A binder for this site must solve a mixed chemical problem: covering exposed hydrophobic side chains and glycine-rich backbone while accommodating the arginines around them. The target is a nitroreductase domain-containing protein from Micromonosporaceae, and the binder is a 77-residue minibinder.

Target sequence: MPAEDEYQGRYLAHQRRKAAVLAQILAERHSGRRFADRPVGDGDLEPLLDAAARAPSSCARRGVAARVVRGRDATALLGGLLVGGVGWIHRAPAVVLLVADPVAYKAGDEVRFMPYLDAGVMAQDLMLAAAAAGMASCFVNPAVREPNRDFFTARFCAGGLFCGAVAVGWPWEES

Starting binder: MDDKENLKGLLEHVKRISKLFKKSPDDFPKEQLKDQIAAIEEALEEFSDEDDDFDEEVEKIYEEIEEIIEELKKLLK

Here is the predicted structure of the unmutated complex.
């Protein structure tokens, strides 16, 4: 009896601590469009990509892949191809593109929306992982400027369906 | 304040794109350069549509962006 009550108390206290940490990460995550000059390395990205890969997907198909664009010249080019990307995406040291494999989504109407839903879930896990690591992030809409669609698809997506992106970097600090 | 910071971001973008296209002009279709110029001009017009308070720094940044746009247009030939 006493040992059972103590066990239940420790279990509940542990669960409250986990819930509190999650609540703090949720509260701290916000969209930031300005990043420090500090580069983002493989060790910084790997936990974020792992979090995105653990996201649930429609029928567990995992039809959306992350493709990393790194380097401010590449992110500046990327930003110029996207609707609303001019003036800020170039500041991100890395942008994680979410690209669906069209073969993974063979059902007719499902191809129209399921890749984007899967990508949205991946993006949220990625952004929460970034917040937990002290990084800044911002979601990027899957909207490519019309003249750029073929170039963007070939250059950045290997022919896949662009479902959005997450710009990531270290937070800008006021100087 | 947000408008000035956004204009600084646009200048940084324009400078970086200018260096990229000038360094390797044959690596990009002219359609891409033309559209990038159009995107920059669209972003710049959002600032010109406001009756901004006089600010010499803002005016200098605006003029610098316009100068770089004209340089980029020369690459279109």

At the start, the binder's first helix meets target R34, R72, D73, A76, V86, H90 and R91. A loop covers target L77 and F151, and the second helix reaches target G80, R145, P147 and N148. Every structure here, and every verdict on binding, comes from computation rather than measurement. Each candidate is compared with its parent, the best design so far.

The first candidate carries H13I, in the first helix, where the histidine rests against target V86 and H90. This mutation is expected to lower affinity sharply. No reliable bound arrangement emerges, so there are no new contacts to inspect. A branched aliphatic side chain may be a poor substitute for a flat, polar ring here.

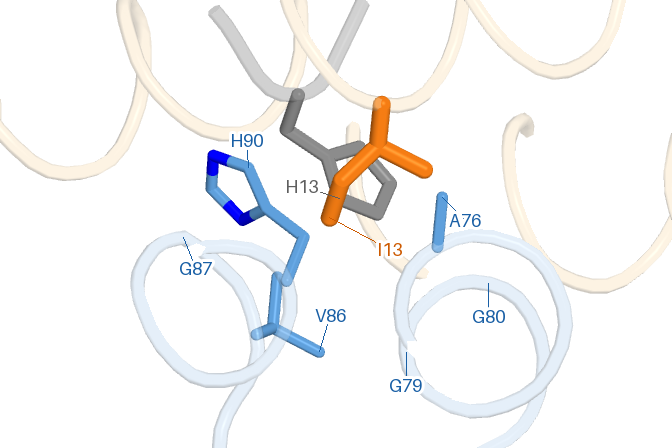
H13I is shown with the old side chain in gray, the new one in orange, and target residues, including A76, V86 and H90, in blue. In every panel, a dashed line is a polar contact in that particular model; the description keeps to bonds found in a majority of the models.

The next candidate combines E5L, D35E and E42Q. In the first helix, E5 forms salt bridges with target R34 and R91. In the second, D35 and E42 pair with target R145, and D35 also hydrogen-bonds to target N148. The variant is predicted to keep about the same affinity, and the parent stays. Binder L5 touches target R34 without the salt bridges, E35 still pairs with target R145, and Q42 only grazes it. New hydrogen bonds from binder H13 to the target backbone may offset the losses.

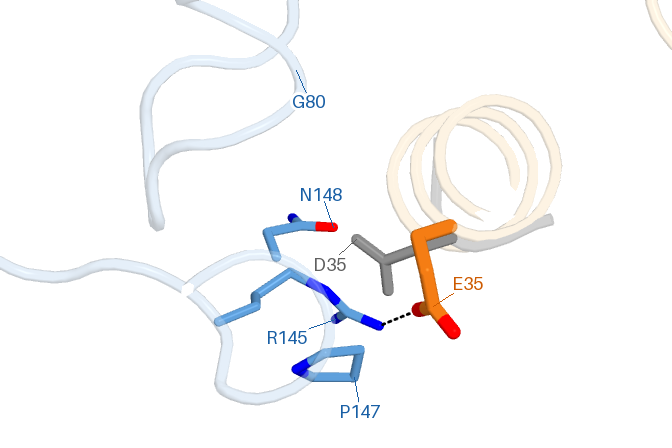
D35E is shown with target R145, P147 and N148.

Here H13Y is examined, again replacing the histidine that lies on target V86 and H90. Modelled binding is essentially unaffected, and the mutation is not carried forward. Tyrosine keeps both contacts and adds target A76 and G80, while binder E12 loses its hydrogen bond to target H90. The contrast with isoleucine suggests that this spot accepts a flat ring with a polar group.

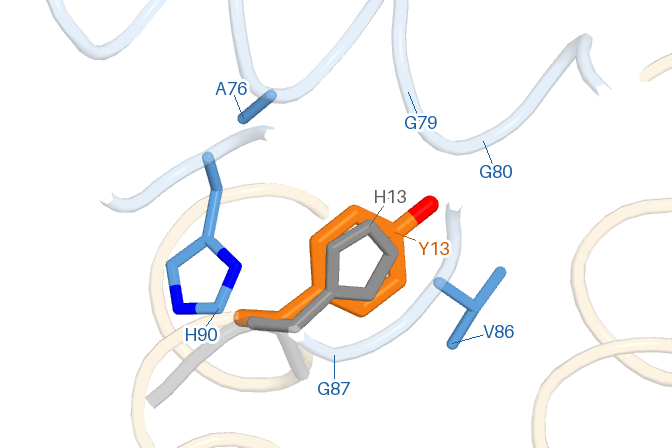
H13Y is shown among target A76, G80, V86 and H90.

A39E changes a second-helix alanine that touches target R145. The mutation is expected to raise affinity, and this candidate becomes the parent. Glutamate keeps the contact and adds a salt bridge to that arginine, which binder E42 gives up. Position 39 may be better placed to combine packing with charge pairing. Binder H13 also gains hydrogen bonds to the backbone of target A76 and G87, so the benefit need not be purely local.

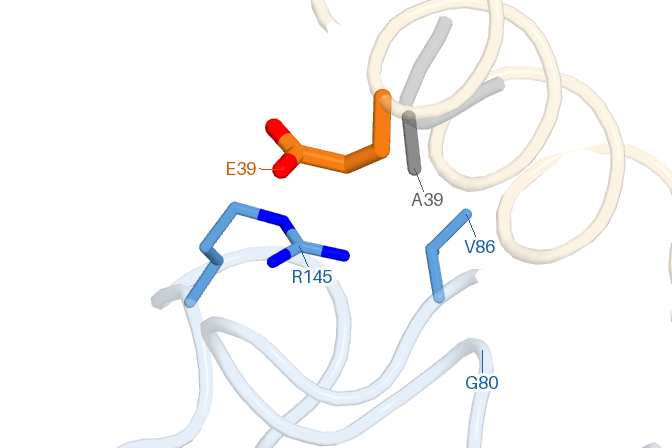
A39E is shown with target G80, V86 and R145.

P29V, Q36F and E39D come together. In the parent, loop residue P29 touches target F151, Q36 lies over target G80 and hydrogen-bonds to the backbone of target L77, and E39 pairs with target R145. The variant is predicted to lose much of its affinity. Binder V29 has no lasting contact, F36 reaches target V86 but lacks the hydrogen bond, and D39 keeps a salt bridge to target R145 while binder D35 loses its own. A weakened polar network is a plausible cause, though no single mutation can be blamed.

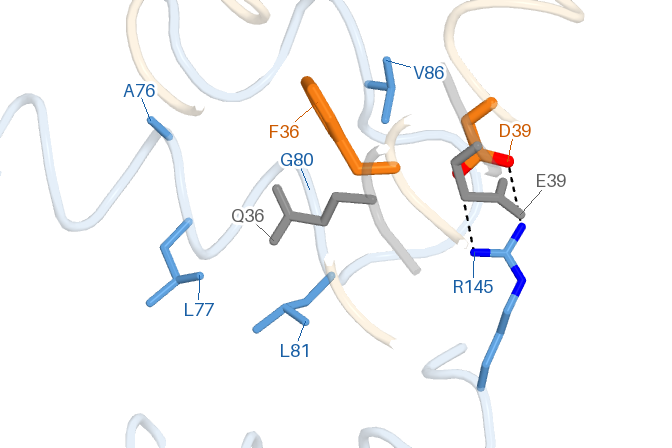
Q36F and E39D are shown with target L77, G80, V86 and R145.

Consider next R16Q, D27N and I40W. Binder R16 lies against target R72 and A76 and hydrogen-bonds to the backbone of target R72 and H90. Binder D27 only brushes target L77 and F151, as I40 does target V86. Computed binding is greatly diminished. Binder Q16 retains only target A76, N27 and W40 find no steady partner, and H13 loses part of its hold. A loosened first helix could explain the drop.

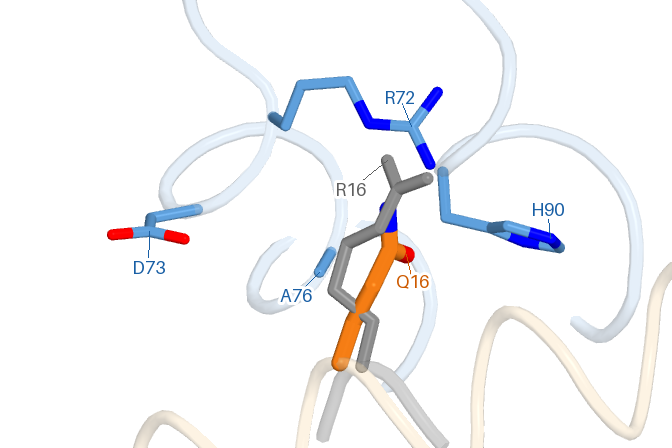
R16Q is shown with target R72, D73, A76 and H90.

H13L replaces a histidine that, in this parent, nestles among target A76, V86, G87 and H90 and hydrogen-bonds to the backbone there. The mutation is expected to lower affinity severely, and the binder can no longer be placed with confidence. Since leucine fares like isoleucine while tyrosine is tolerated, hydrophobic bulk alone seems insufficient. Ring shape, polarity or both probably matter.

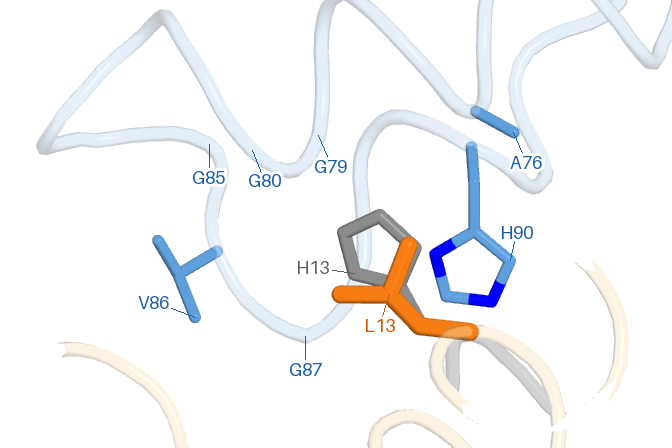
H13L is shown among target A76, V86, G87 and H90.

Another candidate joins L10F, D27A and Q36I. Binder L10 sits against target V86, D27 skims target L77 and F151, and Q36 contacts target G80 and the backbone of target L77. The variant is predicted to suffer a large loss of affinity. Without a dependable model of the complex, contacts cannot tell us which mutation is responsible.

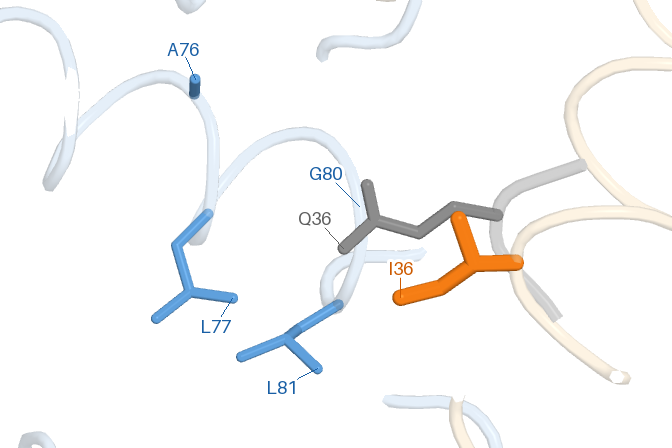
Q36I is shown with target A76, L77, G80 and L81.

Here L10F is examined alone, replacing the first-helix leucine beside target V86. Predicted binding is greatly diminished. The phenylalanine hardly reaches target H90, the binder shifts on the target, and binder E5 loses its salt bridges to target R34 and R91. The ring probably does not fit the leucine's space. This mutation could account for the previous result, although that does not show its companions to be harmless.

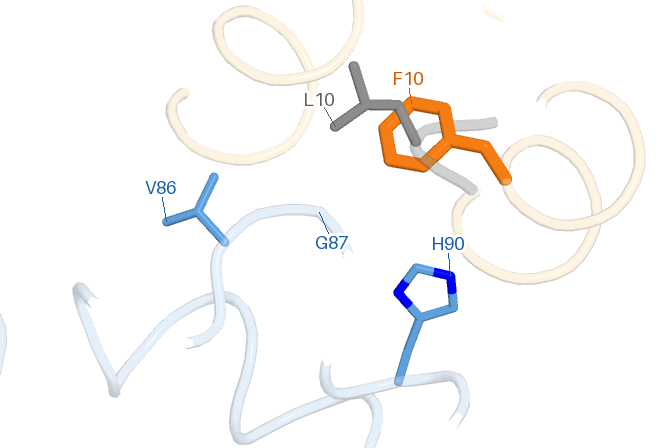
L10F is shown with target V86, G87 and H90.

E5D, E39D and I40N alter the glutamate paired with target R34 and R91, the glutamate paired with target R145, and the isoleucine at the edge of target V86. Together they are expected to lower affinity steeply. Binder D39 keeps its salt bridge, but D5 and N40 make no stable contact, and the binder moves, losing hydrogen bonds to target H90. Aspartate has glutamate's charge with one carbon less of reach, which may matter at position 5.

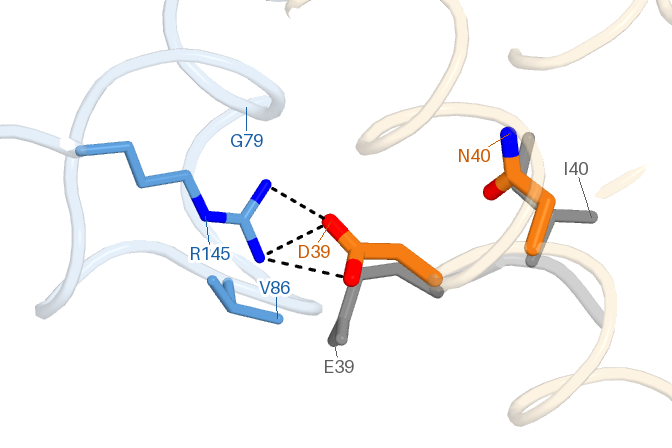
E39D and I40N are shown with target G79, V86 and R145, with the old binder laid onto the new pose.

The next candidate carries G9F, R16L and E39R. Binder G9 offers only a backbone hydrogen bond to target H90, R16 bonds to the backbone of target R72 and H90, and E39 pairs with target R145. The variant is predicted to gain affinity, and it becomes the parent with all three mutations.

Binder F9 keeps the backbone bond and lays its ring against target R34, R91 and W172, while L16 fits against target R72, A76 and H90. Binder E5 loses its salt bridges, but D2 gains one with target R34, and E12 with target R72. Binder R39 still touches target R145, now with like charges close together. Aromatic rings pack well against tryptophan and the flat face of arginine, so new packing along the first helix may outweigh that repulsion. The individual contributions are not isolated.

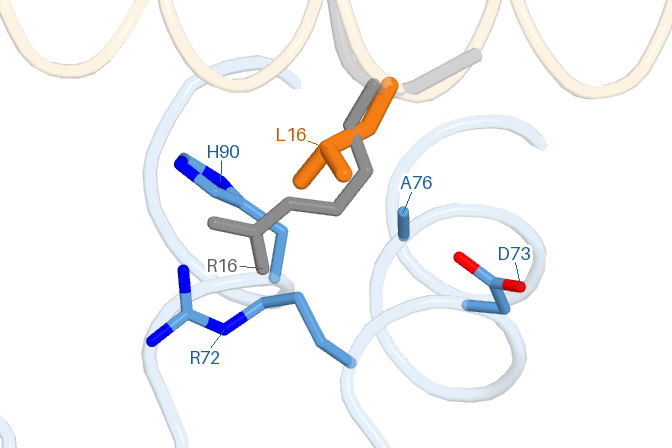
R16L is shown with target R72, D73, A76 and H90.

Now take K15Q, D35N and R39L. Binder K15 has no regular partner, D35 engages target R145 and N148, and R39 lies alongside target R145. Modelled binding is diminished. Binder Q15 stays out of contact, L39 touches target R145, and N35 merely rests on target N148, without the salt bridge or hydrogen bond. Losing those interactions may cost more than relieving the like-charge contact returns.

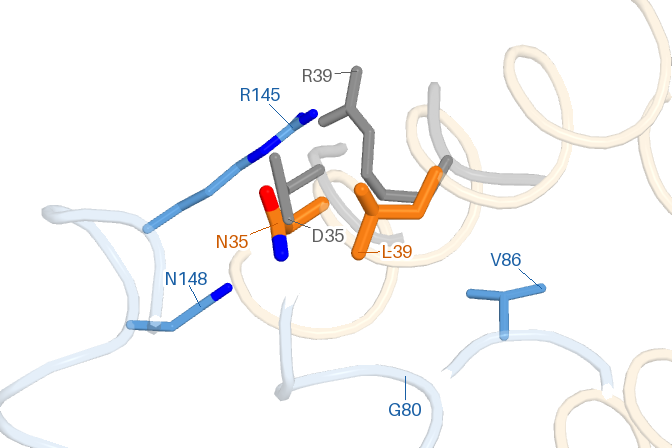
D35N and R39L are shown with target V86, R145 and N148.

F9L, L20F and R39E change the ring on target R34, R91 and W172, a first-helix leucine on target D73, and the arginine beside target R145. They are expected to lower affinity by a wide margin. Binder L9 keeps the backbone bond but packs only against target R91. Binder F20 moves onto target L77, which binder F28 leaves, and E39 restores the salt bridge to target R145. That charge pair apparently cannot make up for reduced packing at position 9, a disturbed loop, or both.

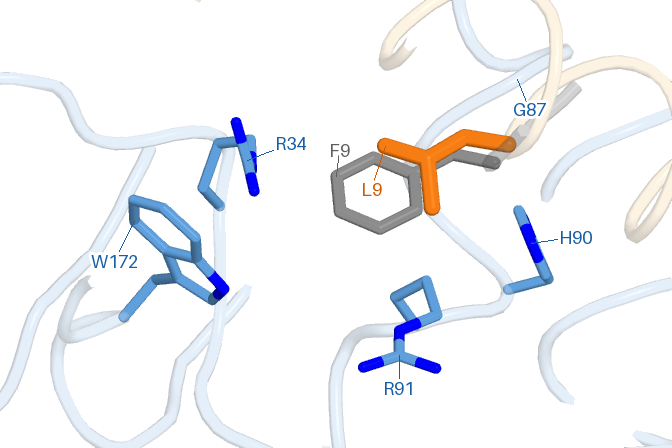
F9L is shown with target R34, H90, R91 and W172.

F9W, E12Y and A43G are tried together. Binder F9 covers target R34, R91 and W172, E12 bridges target R72 and R91 and hydrogen-bonds to target H90, and A43 just reaches target V86. The variant is predicted to lose a great deal of affinity, and no trustworthy complex results. Tryptophan may be too large, tyrosine removes a well-paired charge, and glycine tends to destabilize helices, but these possibilities cannot be separated.

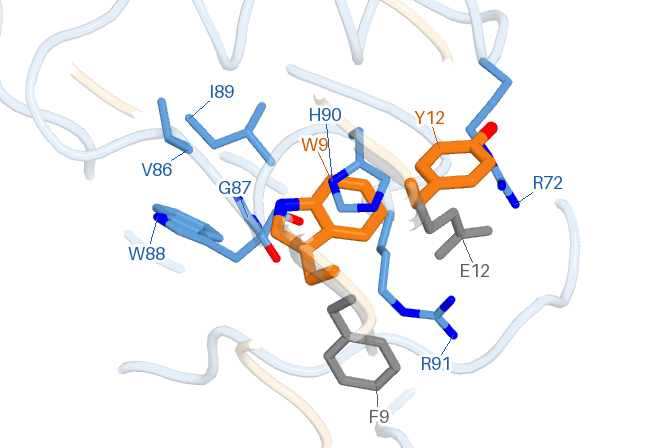
F9W and E12Y are shown with target R72, H90 and R91, with the variant laid onto the parent's pose.

Here A43T is examined, at a second-helix position in marginal contact with target V86. Computed binding is about the same, and the parent is retained. Threonine makes fuller contact with the valine, but a little extra packing at this edge seems to add nothing appreciable.

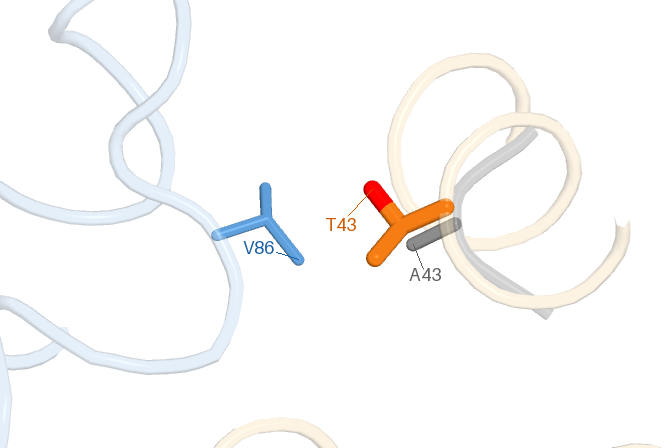
A43T is shown beside target V86.

L16I, F28M and D35T replace the leucine on target R72, A76 and H90, the loop phenylalanine on target L77 and F151, and the aspartate linked to target R145 and N148. These mutations are expected to lower affinity. Each new residue keeps only part of its predecessor's role: I16 loses target H90, M28 loses target F151, and T35 bonds to target N148 without the salt bridge. Any of these losses could contribute.

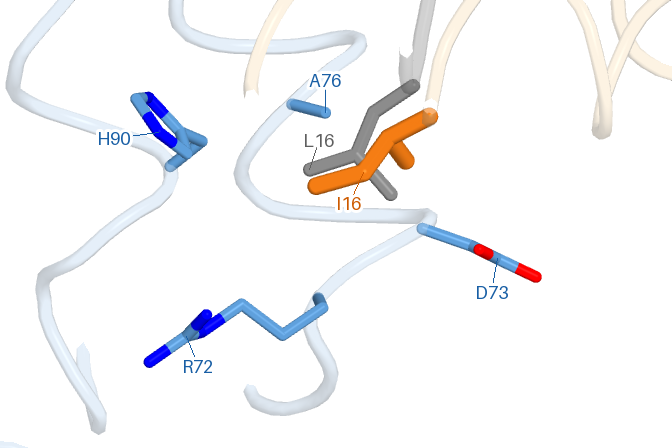
L16I is shown with target R72, D73, A76 and H90.

The best design overall differs from the start by G9F, R16L and A39R, the last reached by way of glutamate. It is predicted to bind far better than the starting binder, and its interface is modelled with confidence.

Final binder: MDDKENLKFLLEHVKLISKLFKKSPDDFPKEQLKDQIARIEEALEEFSDEDDDFDEEVEKIYEEIEEIIEELKKLLK

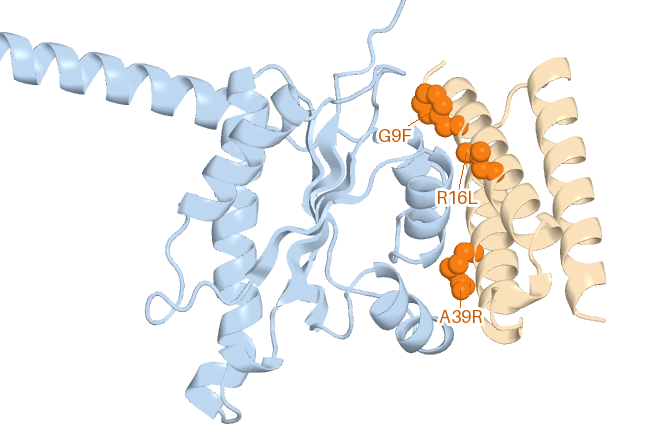
The whole final complex is shown with the target in pale blue, the binder in pale orange, and the side chains that differ from the start as orange spheres.

The predictions favor an interface carried mainly by the binder's first helix. The clearest evidence, from single mutations, supports a polar ring at position 13, histidine or tyrosine, near target V86 and H90, and leucine over phenylalanine at position 10. Combined mutations point less directly to phenylalanine at 9 against target R34, R91 and W172, glutamate at 12 between target R72 and R91, and leucine at 16 against target R72, A76 and H90.

Beyond that helix, and again from combined mutations, the favored designs keep phenylalanine at 28 on target L77 and F151, aspartate at 35 for target R145 and N148, and glutamine at 36 over target G80. At binder position 39, glutamate is predicted to beat alanine, while arginine is accommodated with no evidence that it helps. The predictions argue against leucine or isoleucine at 13 and a bulky ring at 10 and, more tentatively, against resizing the side chain at 9 or removing the negative charge at 12 or 35.